A tryptophan in a loop is the most distinctive residue of this site on a bacterial UspA domain protein. Around it lie other aromatic side chains, the edge of a strand and several charged helical residues. No binding was measured for this account: every structure and every outcome is a prediction.

Target sequence: MERFLIALDCTPGPLRSVHYVNRVLRGAVDSGFVLFHVLPTASPNLLKRAEVQRLESLQEESPRLRGYFWKREDEERMDRTFREARQLLIEGGFAESGIVTHFALESDEIAQIIFDAAREMGCSTVVVGRRRLSRVKELLLGSVSNSLVKLARGISVWVVDY

Starting minibinder, 77 residues: MSLEEKVKESFEEFEELKRNGMDADEAKRIVVSQLHEWLRENYGKKIRVYVSKDEGKVVVKIIATPDDSGTLTLELN

Here is the predicted structure of the unmutated complex.
Amino acid sequence: MERFLIALDCTPGPLRSVHYVNRVLRGAVDSGFVLFHVLPTASPNLLKRAEVQRLESLQEESPRLRGYFWKREDEERMDRTFREARQLLIEGGFAESGIVTHFALESDEIAQIIFDAAREMGCSTVVVGRRRLSRVKELLLGSVSNSLVKLARGISVWVVDY
Amino acid sequence: MSLEEKVKESFEEFEELKRNGMDADEAKRIVVSQLHEWLRENYGKKIRVYVSKDEGKVVVKIIATPDDSGTLTLELN
């Protein structure tokens, strides 16, 4: 089974990466998918002024919240995006048993988390949207692209350009 | 405290929060958040934590580093 990690940013939009996968993998029914998202978090260990304000915002949503790293709103949006993406893949002919979802908490650079997940979950390909790499100037300077090349060693990267 | 002992402690805290009347989804968020914080304090970037959700279950997978842990799983219902 060839396994693909689809990195979703869970912003509003038509899930173009999933539609692209359905088009290019049409008939490849022995394909598996990891739907993956990195939730933004705050760190209680480092209660700097900015993080105290973020924690206070979370506590306004749940006054007894302590040590929380993510908002219910962000999790709910992720859950909806995962459901929609799963349904699209099923409609594309892929077996539901070959579609899994995972998320991680943002504790590091997002690209590093994504590629570590792909390796640890046995994915040969990472599918990303180009808008996550929208800082063209940083790519031309080479720092981001150099890090991506090292992180993606042994993994194919599909950048779905809208 | 070992990684295995911390995972067992996290499960026991989850069950205690539920016994004390806390909503299960809130208890899951608290326990996962606190476990992740402990892992960051003790292991930094050497450990990755992945979470999946299935029919109300939350499964936390902790991928081991050179510190003897292997892959550990915490299941919260």

At the outset, the binder's second helix lay against the target loop containing Trp70, and its first strand paired with the target's backbone at Phe103. Each variant was made from the working design, the best up to that point, and compared with it. All mutations are in the binder.

Glu41→Asp left predicted binding unchanged. This position in the second helix made no lasting contact with the target in either form, so shortening the acid had little to disturb. The starting design was kept.

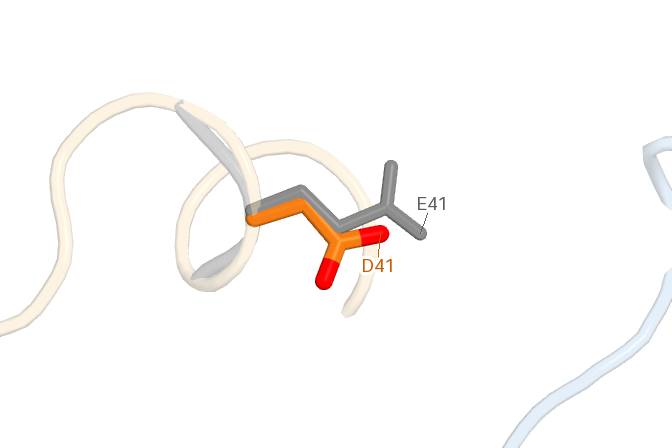
Glu41→Asp, with the old binder laid onto the new pose and no target residue near enough to draw; close-ups show the old side chain in gray, the new in orange and target residues in blue. Each close-up shows one of several predicted models, with close polar atoms joined by dashes; the text counts only contacts that most of the models share.

Arg40→Leu + Val51→Ile outperformed the starting design in silico. In the second helix, Arg40 had rested against the target's Ser107, whereas the leucine found no consistent partner. In the first strand, Ile51 kept the valine's backbone hydrogen bond and side-chain contact with target Phe103 and also reached Leu105. A longer branched side chain plausibly suited that hydrophobic patch, but neither mutation was tested alone. Both entered the working design.

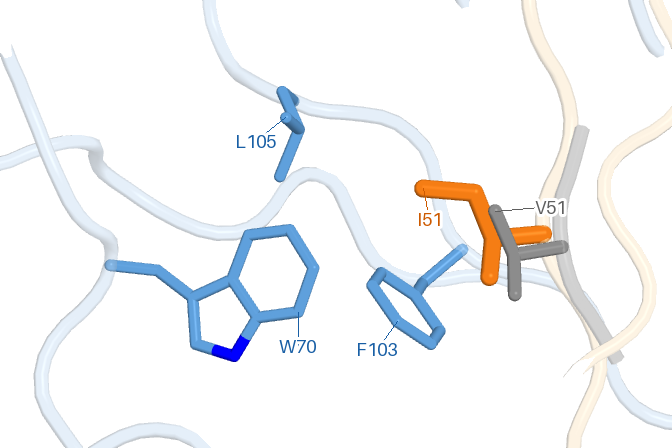
Val51→Ile, with target Trp70, Phe103 and Leu105.

Gln34→Ile + Arg48→Gln made no clear difference to predicted binding and was not kept. Ile34, in the second helix, still touched the target's Leu65 but could not replace the glutamine's hydrogen bond to the Arg66 backbone. Gln48, in the first strand, stayed against target Asp116 while giving up the salt bridge and the contact with Ile113. Neither polar interaction appeared essential, unless the two mutations offset each other.

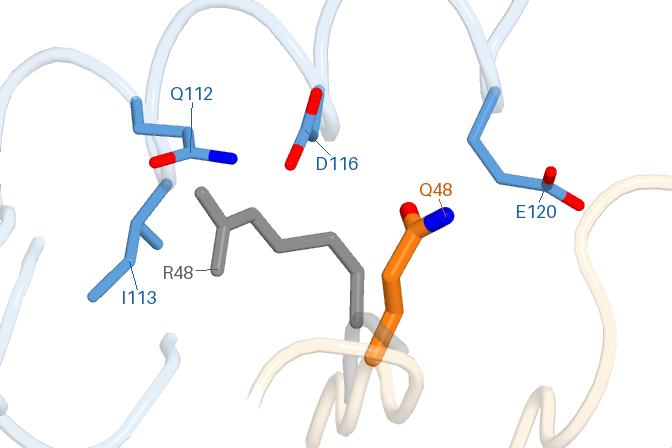
Arg48→Gln, with target Gln112, Ile113, Asp116 and Glu120.

With Glu16→Asp, predicted binding was again unchanged. Neither acid engaged the target steadily from this position in the first helix. The binder's Lys53 picked up a contact with target Glu75, to no evident benefit, and Glu16 stayed.

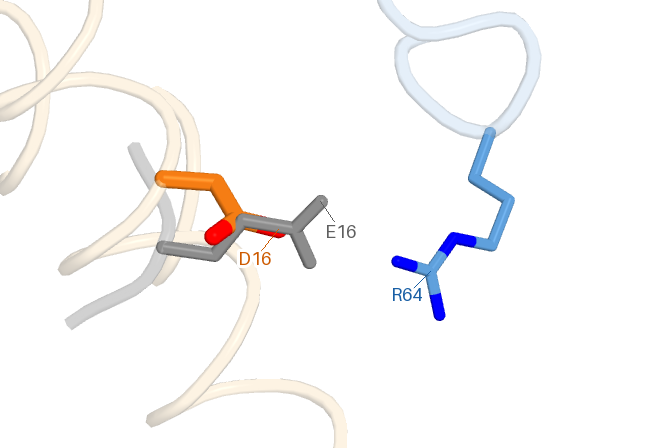
Glu16→Asp, with target Arg64.

Arg29→Leu + Lys45→Tyr underperformed in silico and was dropped. Arg29, in the second helix, had lain against the target's Trp70 and Arg72, close to the latter's like charge. Leucine removed that repulsion and touched Phe69 and Trp70, but no longer reached Arg72. In the loop after the helix, Tyr45 leaned on target Asp108, which the lysine had only grazed. Losing either the long side chain at 29 or the positive charge at 45 could have been responsible.

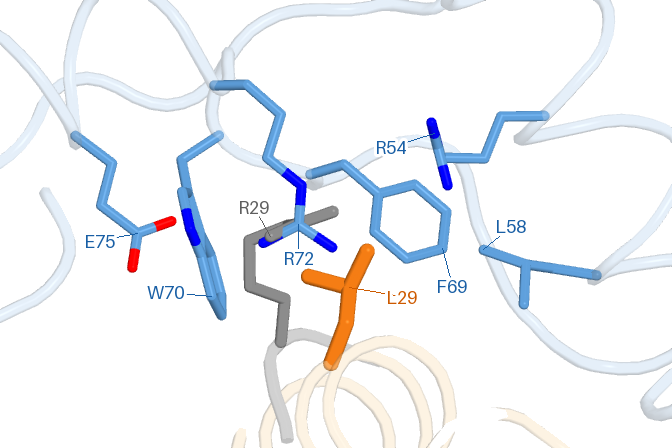
Arg29→Leu, with target Phe69, Trp70 and Arg72 among the surrounding residues.

Arg48→Trp sharply reduced predicted binding, and the variant could not be placed on the target with confidence. The arginine had lain along the target's Ile113 and formed a salt bridge with Asp116. Since glutamine had been tolerated without that bridge, the bulk and rigidity of the indole were likelier causes than the lost charge. Arg48 was retained.

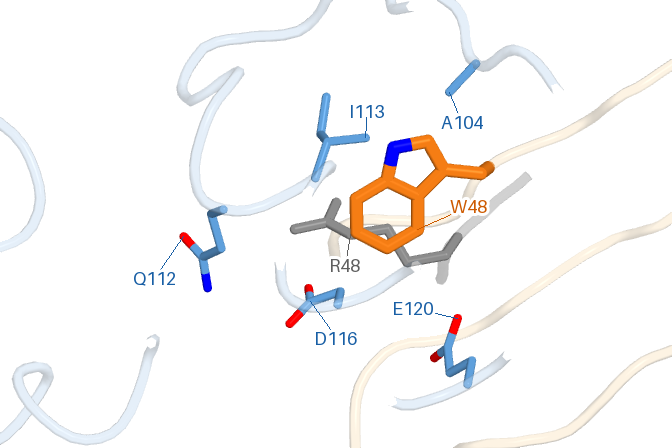
Arg48→Trp, laid onto the earlier design's pose, with target Ile113, Asp116 and Glu120 among its neighbors.

Lys45→Arg + Ile63→Leu also underperformed the working design in silico. Arg45 formed a salt bridge with the target's Asp108, and another appeared between binder Glu41 and target Arg66. In the second strand, however, Leu63 only brushed target Glu120, where isoleucine had sat firmly. The altered branching may have cost more than the bridges gave, though the pair left that unresolved. Neither mutation was kept.

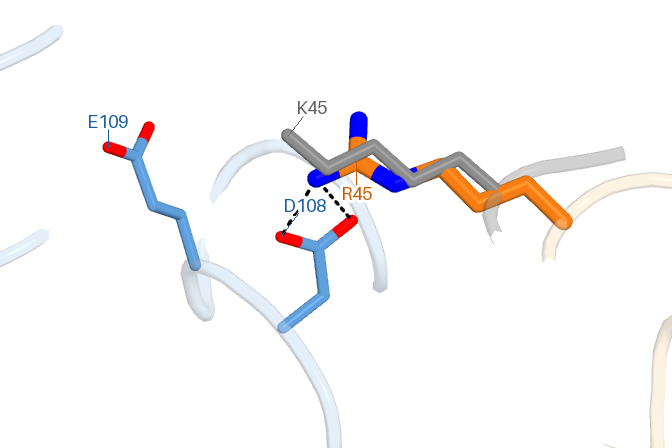
Lys45→Arg, with target Asp108 and Glu109.

Arg29→Tyr improved predicted binding. The tyrosine preserved the contacts with the target's Trp70 and Arg72, added Leu55 and Phe69, and hydrogen-bonded to Glu51 and the Trp70 backbone. A neutral ring with a polar tip seemed to suit this mixed pocket, relieving the repulsion as leucine had while reaching more partners.

Along the same helix, binder Ser33 gained a backbone hydrogen bond with target Tyr68, His36 met target Thr41, and Glu37 bonded to the target's Gly67 backbone. The binder's Ile51 and Lys53 lost their side-chain contacts with target Phe103. Tyr29 joined the working design.

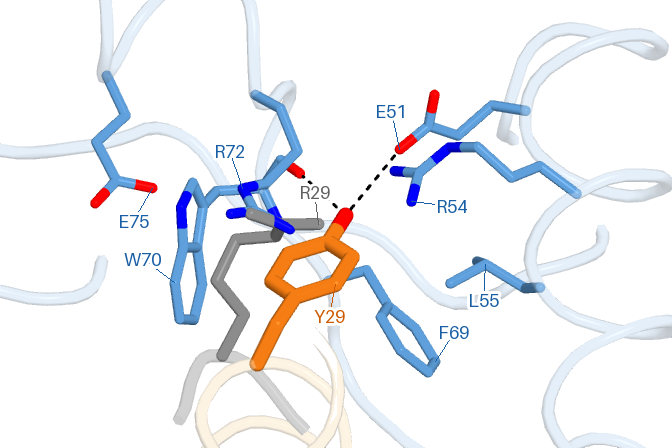
Arg29→Tyr, with target Glu51, Leu55, Phe69, Trp70 and Arg72 among the residues drawn.

Predicted binding fell steeply with Glu37→Ala + Tyr50→His, which was discarded. Glu37 had formed a salt bridge with the target's Arg66, bonded to the Gly67 backbone and touched Tyr68; alanine merely touched Gly67. Tyr50, in the first strand, had nestled among target Phe36, Ala104, Ala117, Glu120 and Met121, with hydrogen bonds to Glu120 and the Ala117 backbone. The smaller, more polar histidine reached only Ala117 and Glu120. Both regions were depleted, so the loss could not be assigned to one.

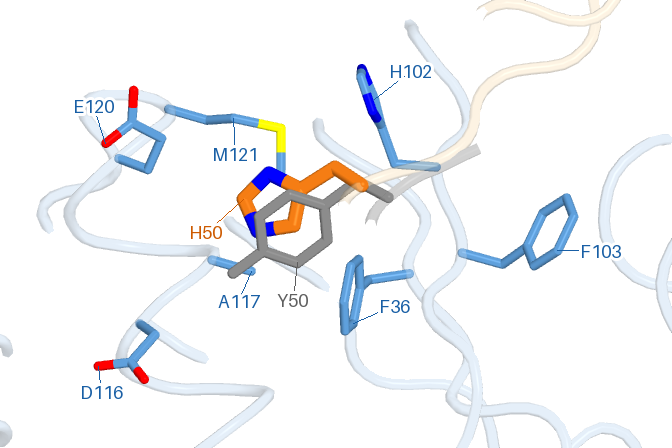
Tyr50→His, with target Phe36, Ala117, Glu120 and Met121 among its surroundings.

Tyr50→Phe performed on a par with the working design in silico. The ring kept all the tyrosine's packing partners and lost its hydrogen bonds. Elsewhere, binder Lys61 gained a salt bridge with target Glu120, while binder Lys46 lost one with Asp108. This suggested that the ring mattered more than the hydroxyl. Tyr50 remained.

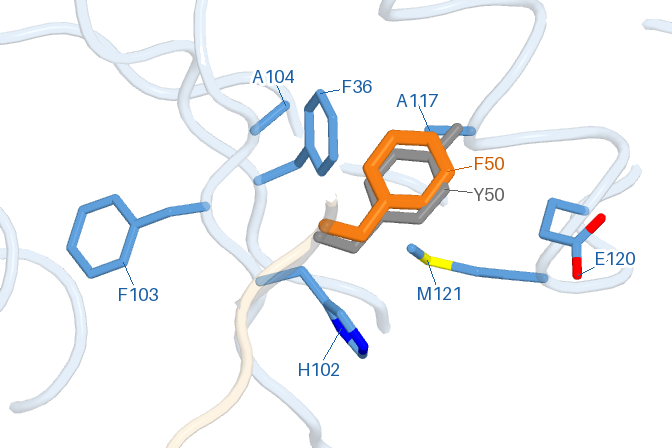
Tyr50→Phe, with target Phe36, Ala104, Ala117, Glu120 and Met121 among the residues drawn.

Tyr50→Asn underperformed badly in silico, yielding no reliable model of the complex, and was set aside. A short amide could hardly span the space between the target's Phe36, Ala117 and Met121. Together with the phenylalanine and histidine variants, this pointed to a need for a large, mostly nonpolar ring.

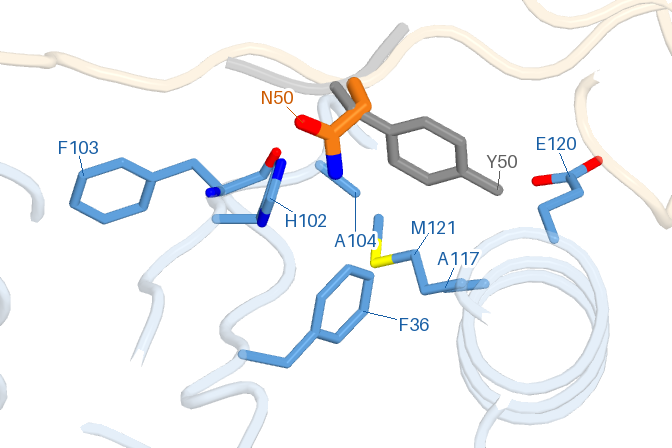
Tyr50→Asn, laid onto the earlier design's pose, with target Phe36, Ala117 and Met121 among the nearby residues.

Met22→Ile + Ile30→Val left predicted binding about where it was. In the loop before the second helix, Ile22 touched the target's Leu58 as methionine had. Within the helix, Val30 exchanged a contact with target Gln59 for glancing ones with Leu55 and Leu58. Binder Tyr50 also drew away from target Glu120. This edge of the interface seemed tolerant of modest hydrophobic swaps, and neither was adopted.

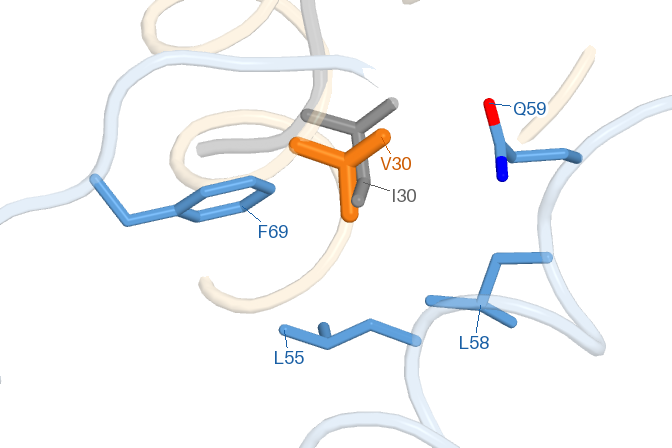
Ile30→Val, with target Leu55, Leu58, Gln59 and Phe69.

Lys46→Arg had no appreciable effect on predicted binding. The lysine, in the loop before the first strand, had formed a salt bridge with the target's Asp108, which the arginine scarcely reached. That particular bridge was probably worth little. The working design kept Lys46.

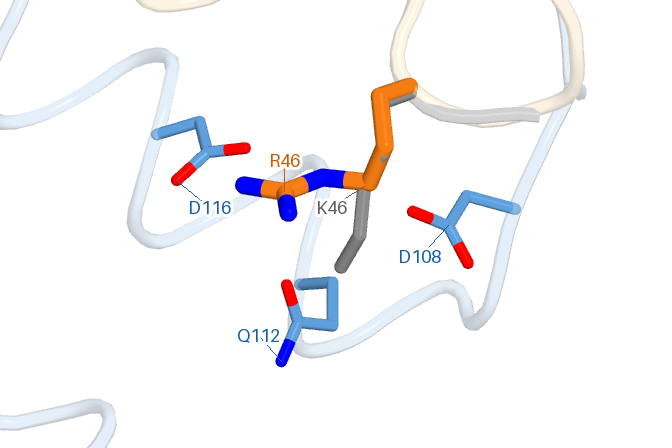
Lys46→Arg, with target Asp108, Gln112 and Asp116.

Lys45→Glu reduced predicted binding and was rejected. In the current working design, Lys45 lay against the target's Asp108, formed a salt bridge with it and made a backbone hydrogen bond to Ser107. Glutamate held none of these, presumably because the two acids repelled each other. The contacts that binder Ser33, His36 and Glu37 had gained alongside Tyr29 disappeared too, suggesting that the effect spread to the helix.

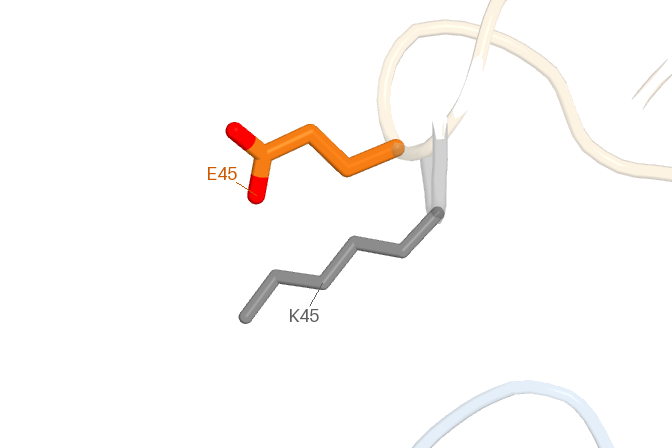
Lys45→Glu, with the old binder laid onto the new pose and no target residue close enough to be shown.

For Ile47→Val, predicted binding was unchanged. This loop residue kept its backbone hydrogen bond to the target's Ser107, though the shorter side chain no longer touched that serine. The backbone interaction may have been the more useful one. Ile47 stayed in place.

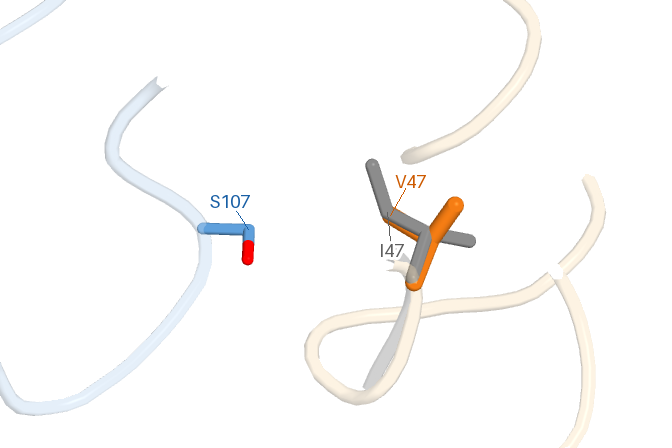
Ile47→Val, with target Ser107.

Glu26→Asp + Arg48→Phe underperformed in silico and was not carried forward. Asp26, in the second helix, preserved the salt bridges to the target's Arg54 and Arg72 and added a contact with Leu58. Phe48 lay against target Asp116, Ala117 and Glu120, but lost the arginine's salt bridges to Asp108 and Asp116, its hydrogen bond to Ser107 and its contact with Ile113. Binder Lys45 and Lys46 also lost polar contacts. As with tryptophan, a rigid ring at 48 was the likelier culprit, although it was not tested alone.

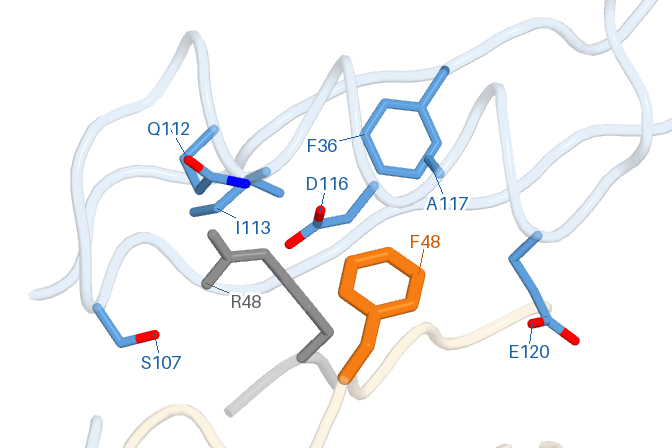
Arg48→Phe, with target Ser107, Ile113, Asp116, Ala117 and Glu120 among the residues drawn.

Glu26→Leu + Ile47→Arg brought a large reduction in predicted binding. Leu26 touched the target's Arg54 but could not pair with its charge or that of Arg72, and binder Tyr29 lost contact with Arg72 as well. Arg47 had no persistent partner, forfeiting even the backbone bond to target Ser107 that valine had kept. Either change could have loosened the interface, and both were discarded.

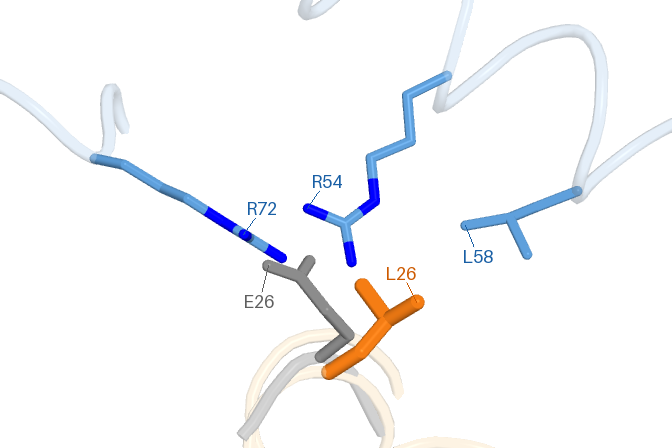
Glu26→Leu, with target Arg54, Leu58 and Arg72.

Met22→Leu matched the working design in silico and did not replace it. Leucine rested against the target's Leu58, as methionine and isoleucine had, so the exact hydrophobic shape appeared unimportant. Binder His36 gained a hydrogen bond to target Thr41, while Tyr50 lost its bond to target Glu120.

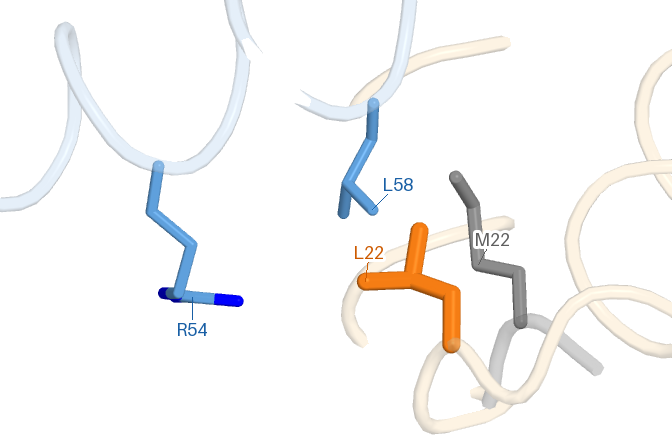
Met22→Leu, with target Arg54 and Leu58.

The best design overall carried Arg29→Tyr + Arg40→Leu + Val51→Ile. It far outperformed the starting design in silico, with a confidently predicted interface in which Leu40 now lay against the target's Tyr68 and Ser107.

Final sequence: MSLEEKVKESFEEFEELKRNGMDADEAKYIVVSQLHEWLLENYGKKIRVYISKDEGKVVVKIIATPDDSGTLTLELN

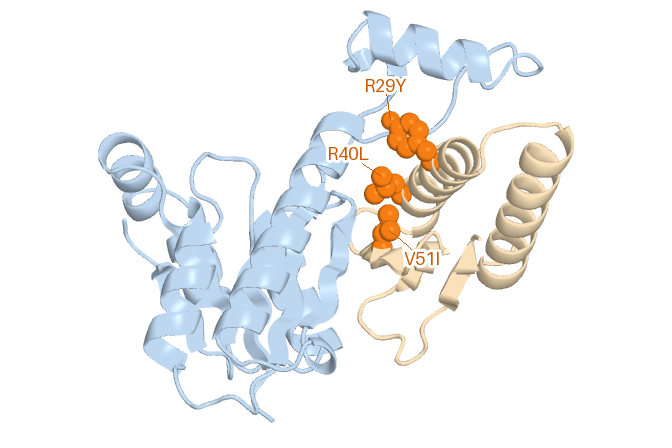
The whole final complex, with the target in pale blue, the binder in pale orange and side chains that differ from the start as orange spheres.

The predictions favored a binder with two aromatic anchors: tyrosine at 29, against the target's Phe69 and Trp70 and bonded to Glu51, and tyrosine or phenylalanine at 50, between the target's Phe36, Ala117 and Met121. Backbone pairing of binder residues 49 and 51 with target Leu105 and Phe103 held the strand in the model, and isoleucine at 51 was favored in combination with leucine at 40.

Around these anchors, the predictions favored lysine at 45 near target Asp108 and a flexible polar side chain at 48 near target Asp116. Paired mutations gave weaker support for an acid at 26 facing target Arg54 and Arg72, glutamate at 37 facing target Arg66, and a branched hydrophobic residue at 47. The clearest things to avoid were a small polar residue at 50, a bulky ring at 48 and a negative charge at 45. Conservative swaps at binder positions 16, 22, 30, 41 and 46 made little predicted difference.